Our target is Regulation of enolase protein 1 (Concanavalin A-like superfamily), from the Terrabacteria group.

Target sequence: MTPQAPPPPAIAGLPPLAWQHTPVAADHHAGRQALSLTAGAGTDWFVDPVGEYRTHNAPALLFDCPDGEFALSARVTVDFAAAFDAGVLCLRIDEEHWAKLCFEYSPQRRPMVVTVVTNGTSDDANAVTVEASSVHLRVLRKGSAYAFHYSLDGSTWQFARLFRLTGAADAPTRVGFLAQSPTGGRCTATFEQISLVDVVPDDLRGGR

Starting binder, a nanobody, numbered sequentially along the chain: EVQLVESGGGLVQAGGSLRLSCVASGITSRIIQMAWYRQPPGNERDWVATILFDVTTSADSVKGRFTVSRDNAKNTLYLQMNSLEPEDTATYYCWDPQTDIWGQGTLVTVSS

Everything that follows, structures and outcomes alike, is computed: the direction of each change in binding is a prediction that no measurement has confirmed.

Trial 1 makes four changes to the starting design, I32L/T50E/L52W/V55T. I32 sits in CDR1 and packs on the target's E52 and Y53. The other three are in CDR2: T50 and V55 both pack on T183 of the target, and L52 packs on its Y53, P182 and T183. The affinity of the I32L/T50E/L52W/V55T variant, set against the parent, is predicted to come out far behind. The model no longer settles on a trustworthy placement for the binder, so there are no new contacts to read. With four changes made together, we can't say which one does the damage. The starting design remains the parent.

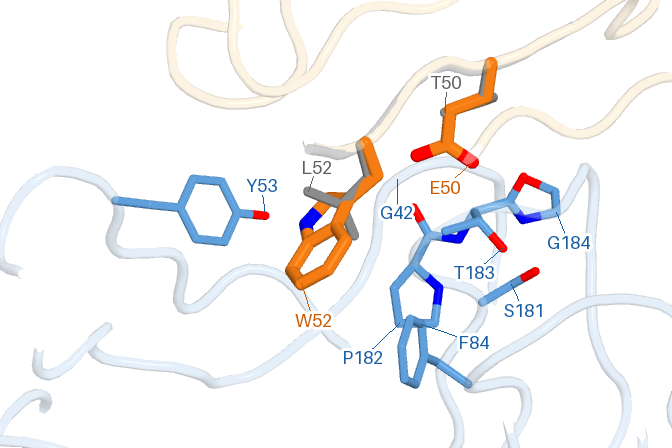
Close-up of L52W and T50E, with the variant laid onto the earlier design's pose, near target residues Y53, P182 and T183; the old side chains are gray, the new ones orange and the target's residues blue. Dashes in these pictures mark polar contacts in a single prediction; the text goes by what most predictions agree on, which may be fewer bonds.

Trial 2 makes one change, P97N. P97 is in CDR3 and packs on the target's G42. For complex formation with the target, the predicted consequence of P97N is a loss. N97 does form a hydrogen bond to the backbone of G42, but contacts shift elsewhere. In CDR2, L52 no longer packs on P182, V55 moves its packing from T183 to F84, and T57 loses its hydrogen bond to the backbone of T183. T50 gains a bond to that same backbone, and F53 now packs on D48. One new hydrogen bond probably doesn't repay the disturbance in CDR2. The parent is unchanged.

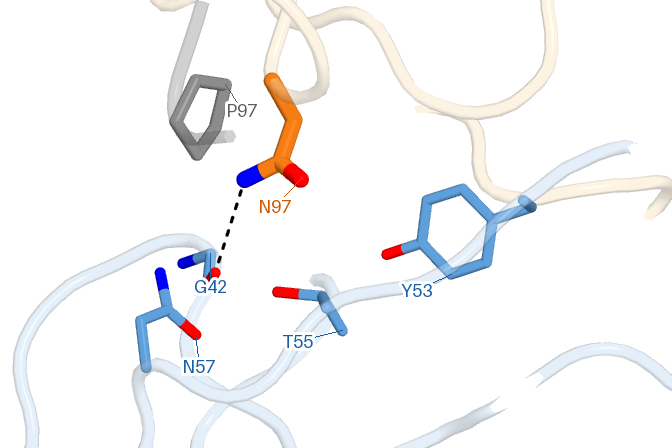
Close-up of P97N, with target residues G42, Y53, T55 and N57.

Trial 3 is V55I, in CDR2, where V55 packs on the target's T183. The V55I variant's affinity for the target is estimated to be higher than that of the parent. I55 now packs on F84 and P107. Isoleucine is the larger of the two aliphatic side chains, and the extra apolar surface likely suits these two apolar residues. V55I is carried forward and becomes the parent.

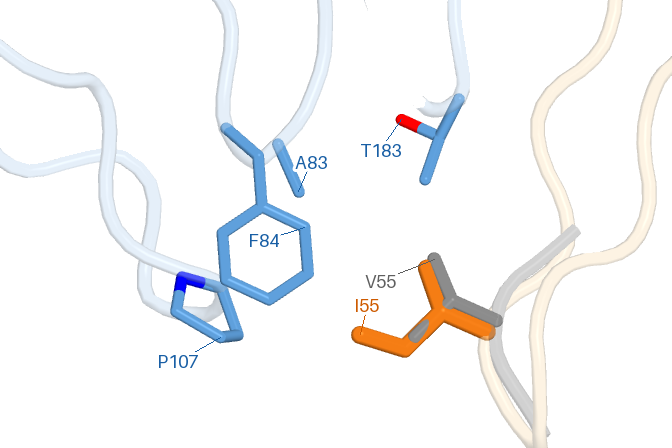
Close-up of V55I, with target residues A83, F84, P107 and T183.

Trial 4 brings P97N back, now on the V55I parent. As before, P97 packs on the target's G42. The affinity of the P97N variant, set against the parent, is again predicted to come out behind. This time N97 makes two hydrogen bonds, one to the backbone of G42 and one to T55, and W47, a framework residue, gains packing on A41. The binder's K63 also no longer sits close to the like-charged R109. Against that, I55 loses its packing on P107 and T57 its packing on A82. The lost apolar contact in CDR2 may outweigh the new polar ones. The parent stays.

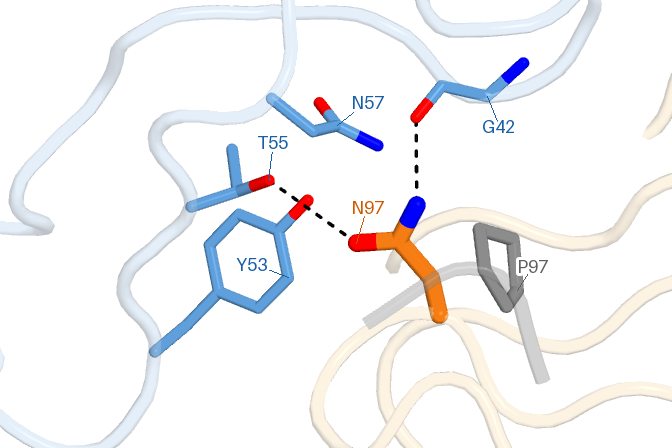
Close-up of P97N on the V55I parent, with target residues G42, Y53, T55 and N57.

Trial 5 is F53N, in CDR2. F53 packs on the target's Y53, one aromatic ring against another. For complex formation, the modelled consequence of F53N is a loss. N53 only grazes D48 and Y53 of the target, and its neighbors suffer too: Q33 loses its hydrogen bond to Y53, and Q98 its packing there. A small polar side chain can't replace the aromatic surface, and in this parent the loss seems to spread to the residues around it. The parent stays.

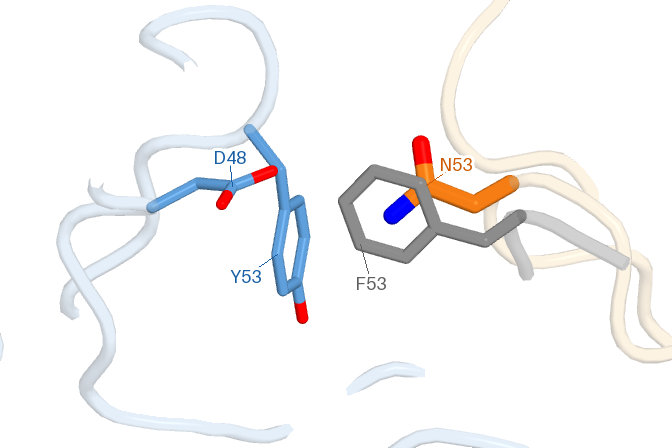
Close-up of F53N, with target residues D48 and Y53.

Trial 6 is Q98E, in CDR3. In this parent, Q98 packs on the target's Y53 and hydrogen-bonds to the backbone of R54. The Q98E variant's affinity for the target is estimated to be lower than that of the parent. E98 has only a faint contact with R54, although the backbone of the binder's P97 gains a hydrogen bond to N57. An acid near an arginine sounds attractive, but here no salt bridge appears in the model, and the contacts glutamine had are gone. The parent stays.

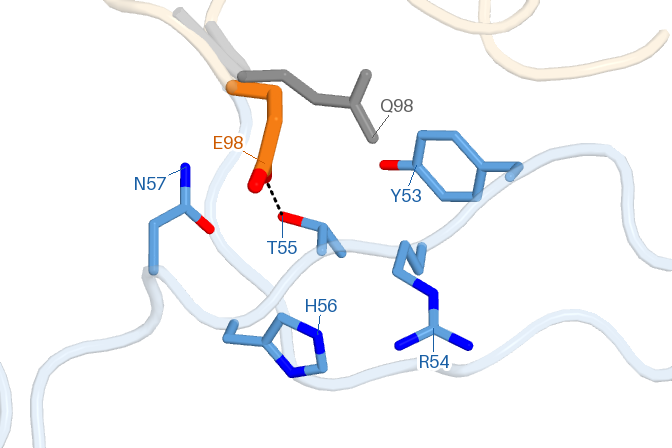
Close-up of Q98E, with target residues Y53, R54, T55, H56 and N57.

Trial 7 is T57E, at the end of CDR2. T57 packs on the target's A82 and T183, and hydrogen-bonds to both the side chain and the backbone of T183. The affinity of the T57E variant, set against the parent, is predicted to come out ahead. E57 keeps the packing on A82 and T183, trades its hydrogen bonds for one to the backbone of A83, and forms a salt bridge with R109. Negative charge facing a positive arginine is the likely source of the gain. The new parent carries V55I and T57E.

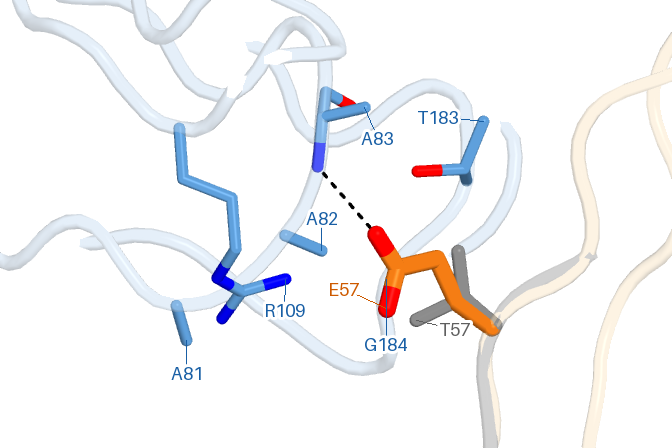
Close-up of T57E, with target residues A82, A83, R109 and T183.

Trial 8 combines R30K/I32V/F53G/P97F. In CDR1, R30 makes a salt bridge with the target's E52, and I32 packs on E52 and Y53. F53 in CDR2 packs on Y53, and P97 in CDR3 packs on G42. For complex formation, the predicted consequence of R30K/I32V/F53G/P97F is a large loss. K30 keeps the salt bridge and F97 still packs on G42, but V32 reaches only Y53 and G53 has no lasting contact. L52 also loses P182, and Q98 loses T55. Glycine has no side chain to offer the target's Y53, which may contribute, but the four changes can't be separated. The parent stays.

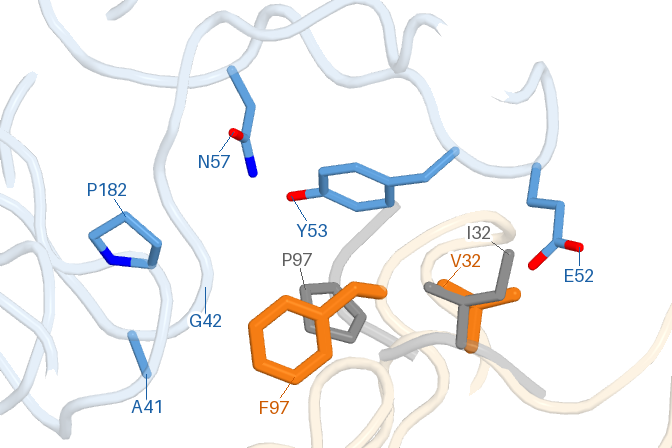
Close-up of P97F and I32V, with target residues A41, G42, E52, Y53 and P182.

Trial 9 is Q33Y, in CDR1. Q33 packs on the target's Y53, hydrogen-bonds to it, and also bonds to the backbone of P182. The Q33Y variant's affinity for the target is estimated to be far lower than that of the parent. Y33 makes contacts of its own, packing on G42 and Y53 and hydrogen-bonding to the backbones of G42 and P182. Meanwhile P97 loses its packing on G42, and Q98 swaps its contacts with T55 for a bond to the backbone of R54. The bulkier tyrosine probably takes over space that CDR3 was using. The parent stays.

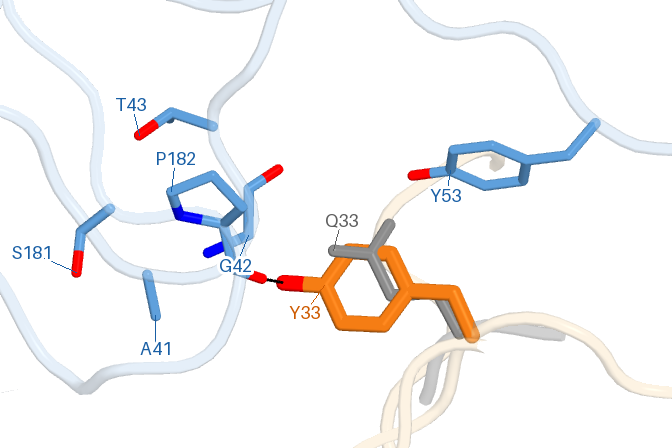
Close-up of Q33Y, with target residues G42, T43, Y53 and P182.

Trial 10 tries P97N once more, now with V55I and T57E both in place. P97 still packs on the target's G42. The affinity of the P97N variant, set against the parent, is predicted to come out far behind. N97 hydrogen-bonds to the backbone of G42, but W95 loses its packing on A41, and Q98 gives up T55 for the backbone of R54. As in the earlier tests, the new polar contact seems too little to cover what is lost around it. The parent stays.

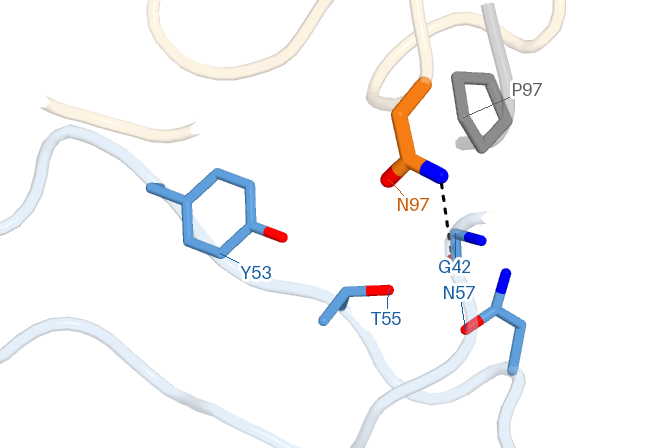
Close-up of P97N on the parent carrying V55I and T57E, with target residues G42, Y53, T55 and N57.

Trial 11 is I32L, in CDR1, where I32 packs on the target's E52 and Y53. For complex formation, the computed consequence of I32L is a loss. L32 packs on the same two residues, and L52 even gains packing on F84. The contacts don't explain this result. The parent stays.

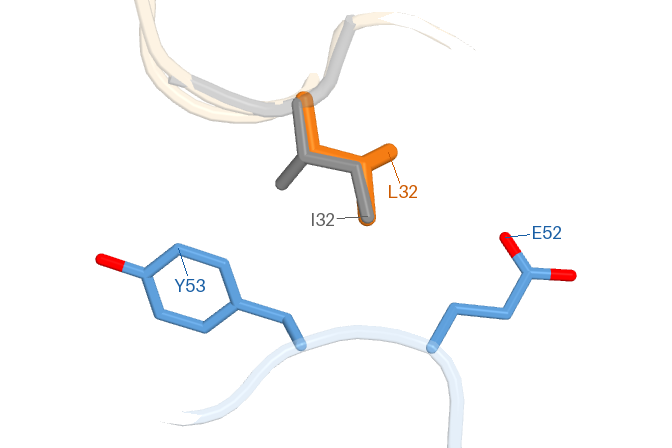
Close-up of I32L, with target residues E52 and Y53.

Trial 12 combines Q33H/E57T/P97M/Q98D. Q33 packs on and bonds to the target's Y53, and bonds to the backbone of P182. E57 packs on A82 and T183, bonds to the backbone of A83 and pairs with R109. P97 packs on G42, while Q98 packs on Y53 and T55 and hydrogen-bonds to T55. The Q33H/E57T/P97M/Q98D variant's affinity is estimated to be far lower than that of the parent. The model gives no dependable placement, so no contact can be blamed. E57T does remove the charge that faced R109, but its share of the loss is unknown. The parent stays.

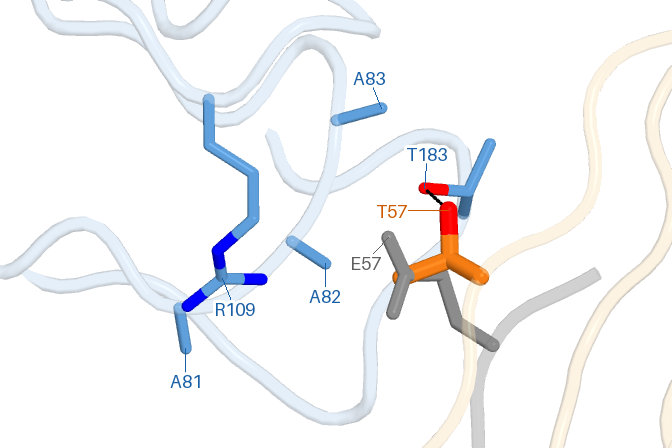
Close-up of E57T, with target residues A82, A83, R109 and T183.

Trial 13 combines Q33Y/F53Y/P97N/Q98G. The old residues touch what they did before: Q33 the target's Y53 and P182, F53 its Y53, P97 its G42, and Q98 its Y53 and T55. The affinity of the Q33Y/F53Y/P97N/Q98G variant, set against the parent, is predicted to come out ahead. Y33 packs on Y53 and P182 and bonds to the backbone of P182. The binder's Y53 packs on the target's D48, E52 and Y53, and hydrogen-bonds to D48. N97 bonds to T55 and to the backbone of G42, while G98 merely brushes R54. W47 gains A41, W95 gains G42, and L52 trades P182 for F84. E57 loses its bond to the backbone of A83. Q33Y and P97N each lost when tried alone, so a plausible reading is that the small G98 makes room for them, though no trial isolates this. All four changes are carried into the new parent.

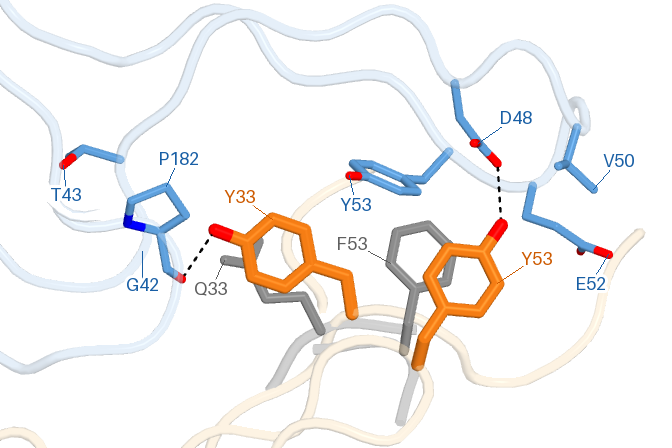
Close-up of Q33Y and F53Y, with target residues G42, D48, E52, Y53 and P182.

Trial 14 is Y33S, in CDR1, replacing the tyrosine just described. For complex formation, the predicted consequence of Y33S is no real difference. S33 packs on the target's Y53 and hydrogen-bonds to it, but gives up P182. N97 gains packing and a hydrogen bond on Y53, and L52 exchanges Y53 for P182. The binder's Y53 loses E52. Gains and losses appear to balance. The parent stays.

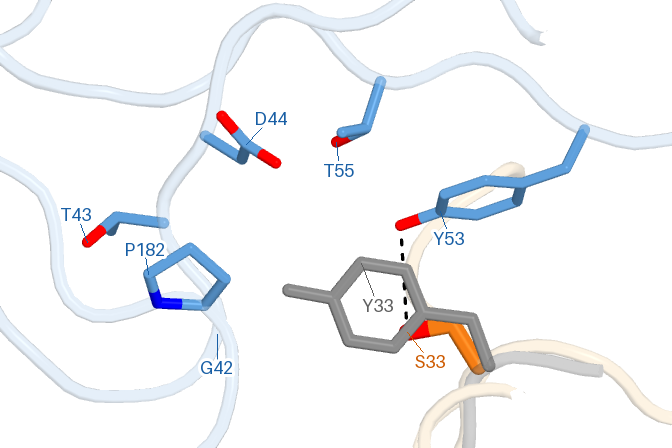
Close-up of Y33S, with target residues G42, Y53, T55 and P182.

Trial 15 combines I32L/I55L/E57Q/N97T. I32 packs on the target's E52 and Y53; I55 on A83, F84, P107 and T183; E57 on A82 and T183. N97 hydrogen-bonds to T55 and to the backbone of G42. The I32L/I55L/E57Q/N97T variant's affinity is estimated to be far lower than that of the parent. Once more the binder has no reliable modelled placement, and the contacts can't tell us which change matters most. The parent stays.

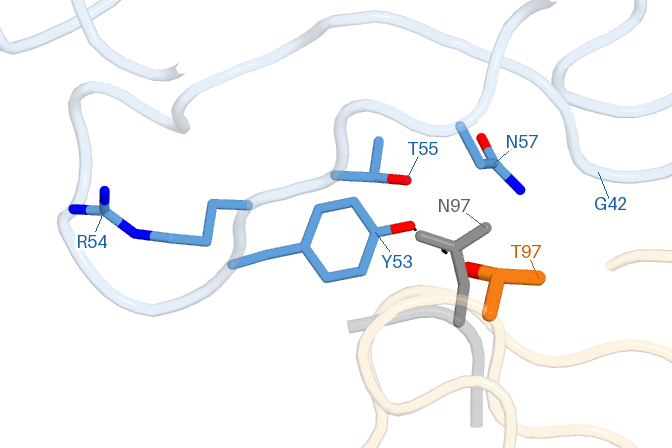
Close-up of N97T, with target residues G42, Y53, R54, T55 and N57.

Trial 16 is Y33N, at the same CDR1 position as Y33S, with the same starting contacts on the target's Y53 and P182. The affinity of the Y33N variant, set against the parent, is predicted to come out about even. N33 packs on and hydrogen-bonds to Y53, and N97 also gains a bond to it. In exchange, L52 loses Y53, and the binder's Y53 loses both E52 and Y53 of the target. A small polar residue again seems able to stand in for tyrosine here. The parent stays.

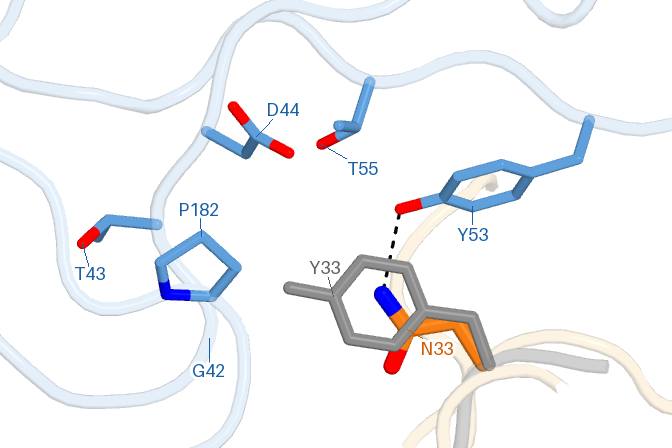
Close-up of Y33N, with target residues G42, Y53, T55 and P182.

Trial 17 is Y53N, in CDR2. The binder's Y53 packs on the target's D48, E52 and Y53, and hydrogen-bonds to D48. For complex formation, the modelled consequence of Y53N is no real difference. N53 holds no steady contact, yet no other contact is lost. That may be why this change costs so little, whereas F53N, which also upset its neighbors, came out behind in an earlier parent. The parent stays.

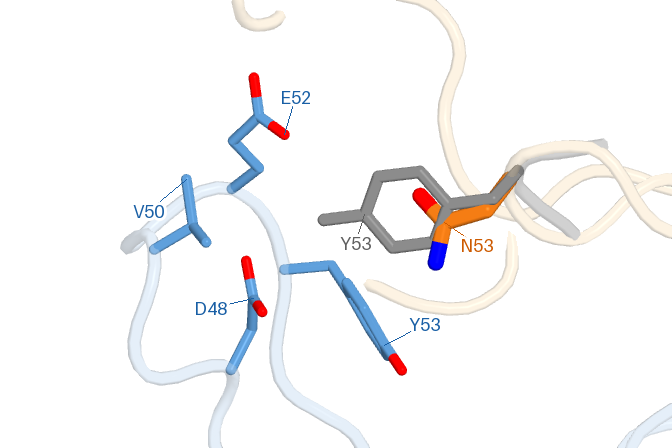
Close-up of Y53N, with target residues D48, V50, E52 and Y53.

The overall best is therefore the design from trial 13, which carries Q33Y, F53Y, V55I, T57E, P97N and Q98G. Its affinity is predicted to be far higher than that of the starting design.

Final design: EVQLVESGGGLVQAGGSLRLSCVASGITSRIIYMAWYRQPPGNERDWVATILYDITESADSVKGRFTVSRDNAKNTLYLQMNSLEPEDTATYYCWDNGTDIWGQGTLVTVSS

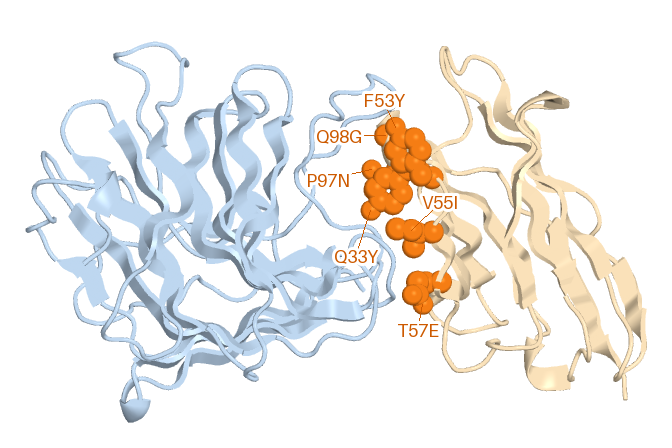
The whole final complex, with the target in pale blue, the binder in pale orange and the side chains that differ from the start as orange spheres.

What does this target want from a binder? The predictions favor an apolar, branched side chain at position 55, against F84 and P107: isoleucine beats valine in a direct test. At 57 they favor glutamate over threonine, probably for its charge near R109, though that salt bridge is no longer among the contacts of the final model. At 32 they favor isoleucine; leucine alone comes out behind, for reasons the contacts don't show. R30 pairs with E52 in the final model, and T50, L52, W47 and W95 supply packing around it; none of these was changed on its own, so their importance is inferred from contacts.

Other positions depend on their surroundings. At 53 an aromatic residue matters in the earlier parent, but asparagine does about as well as tyrosine in the final one. At 33, tyrosine, serine and asparagine come out about even in the final design, while tyrosine alone hurts the earlier parent. Asparagine at 97 is favored only in the company of Q33Y, F53Y and Q98G, and loses in all three solo tests. At 98, glutamate is disfavored, and glycine is supported only as part of that group.

The predictions also advise against changing several contact residues at once without testing them singly: three of the four-change sets come out far behind, and none of those can say why. And a new hydrogen bond is no guarantee of a gain, as P97N shows, if the packing around it gives way.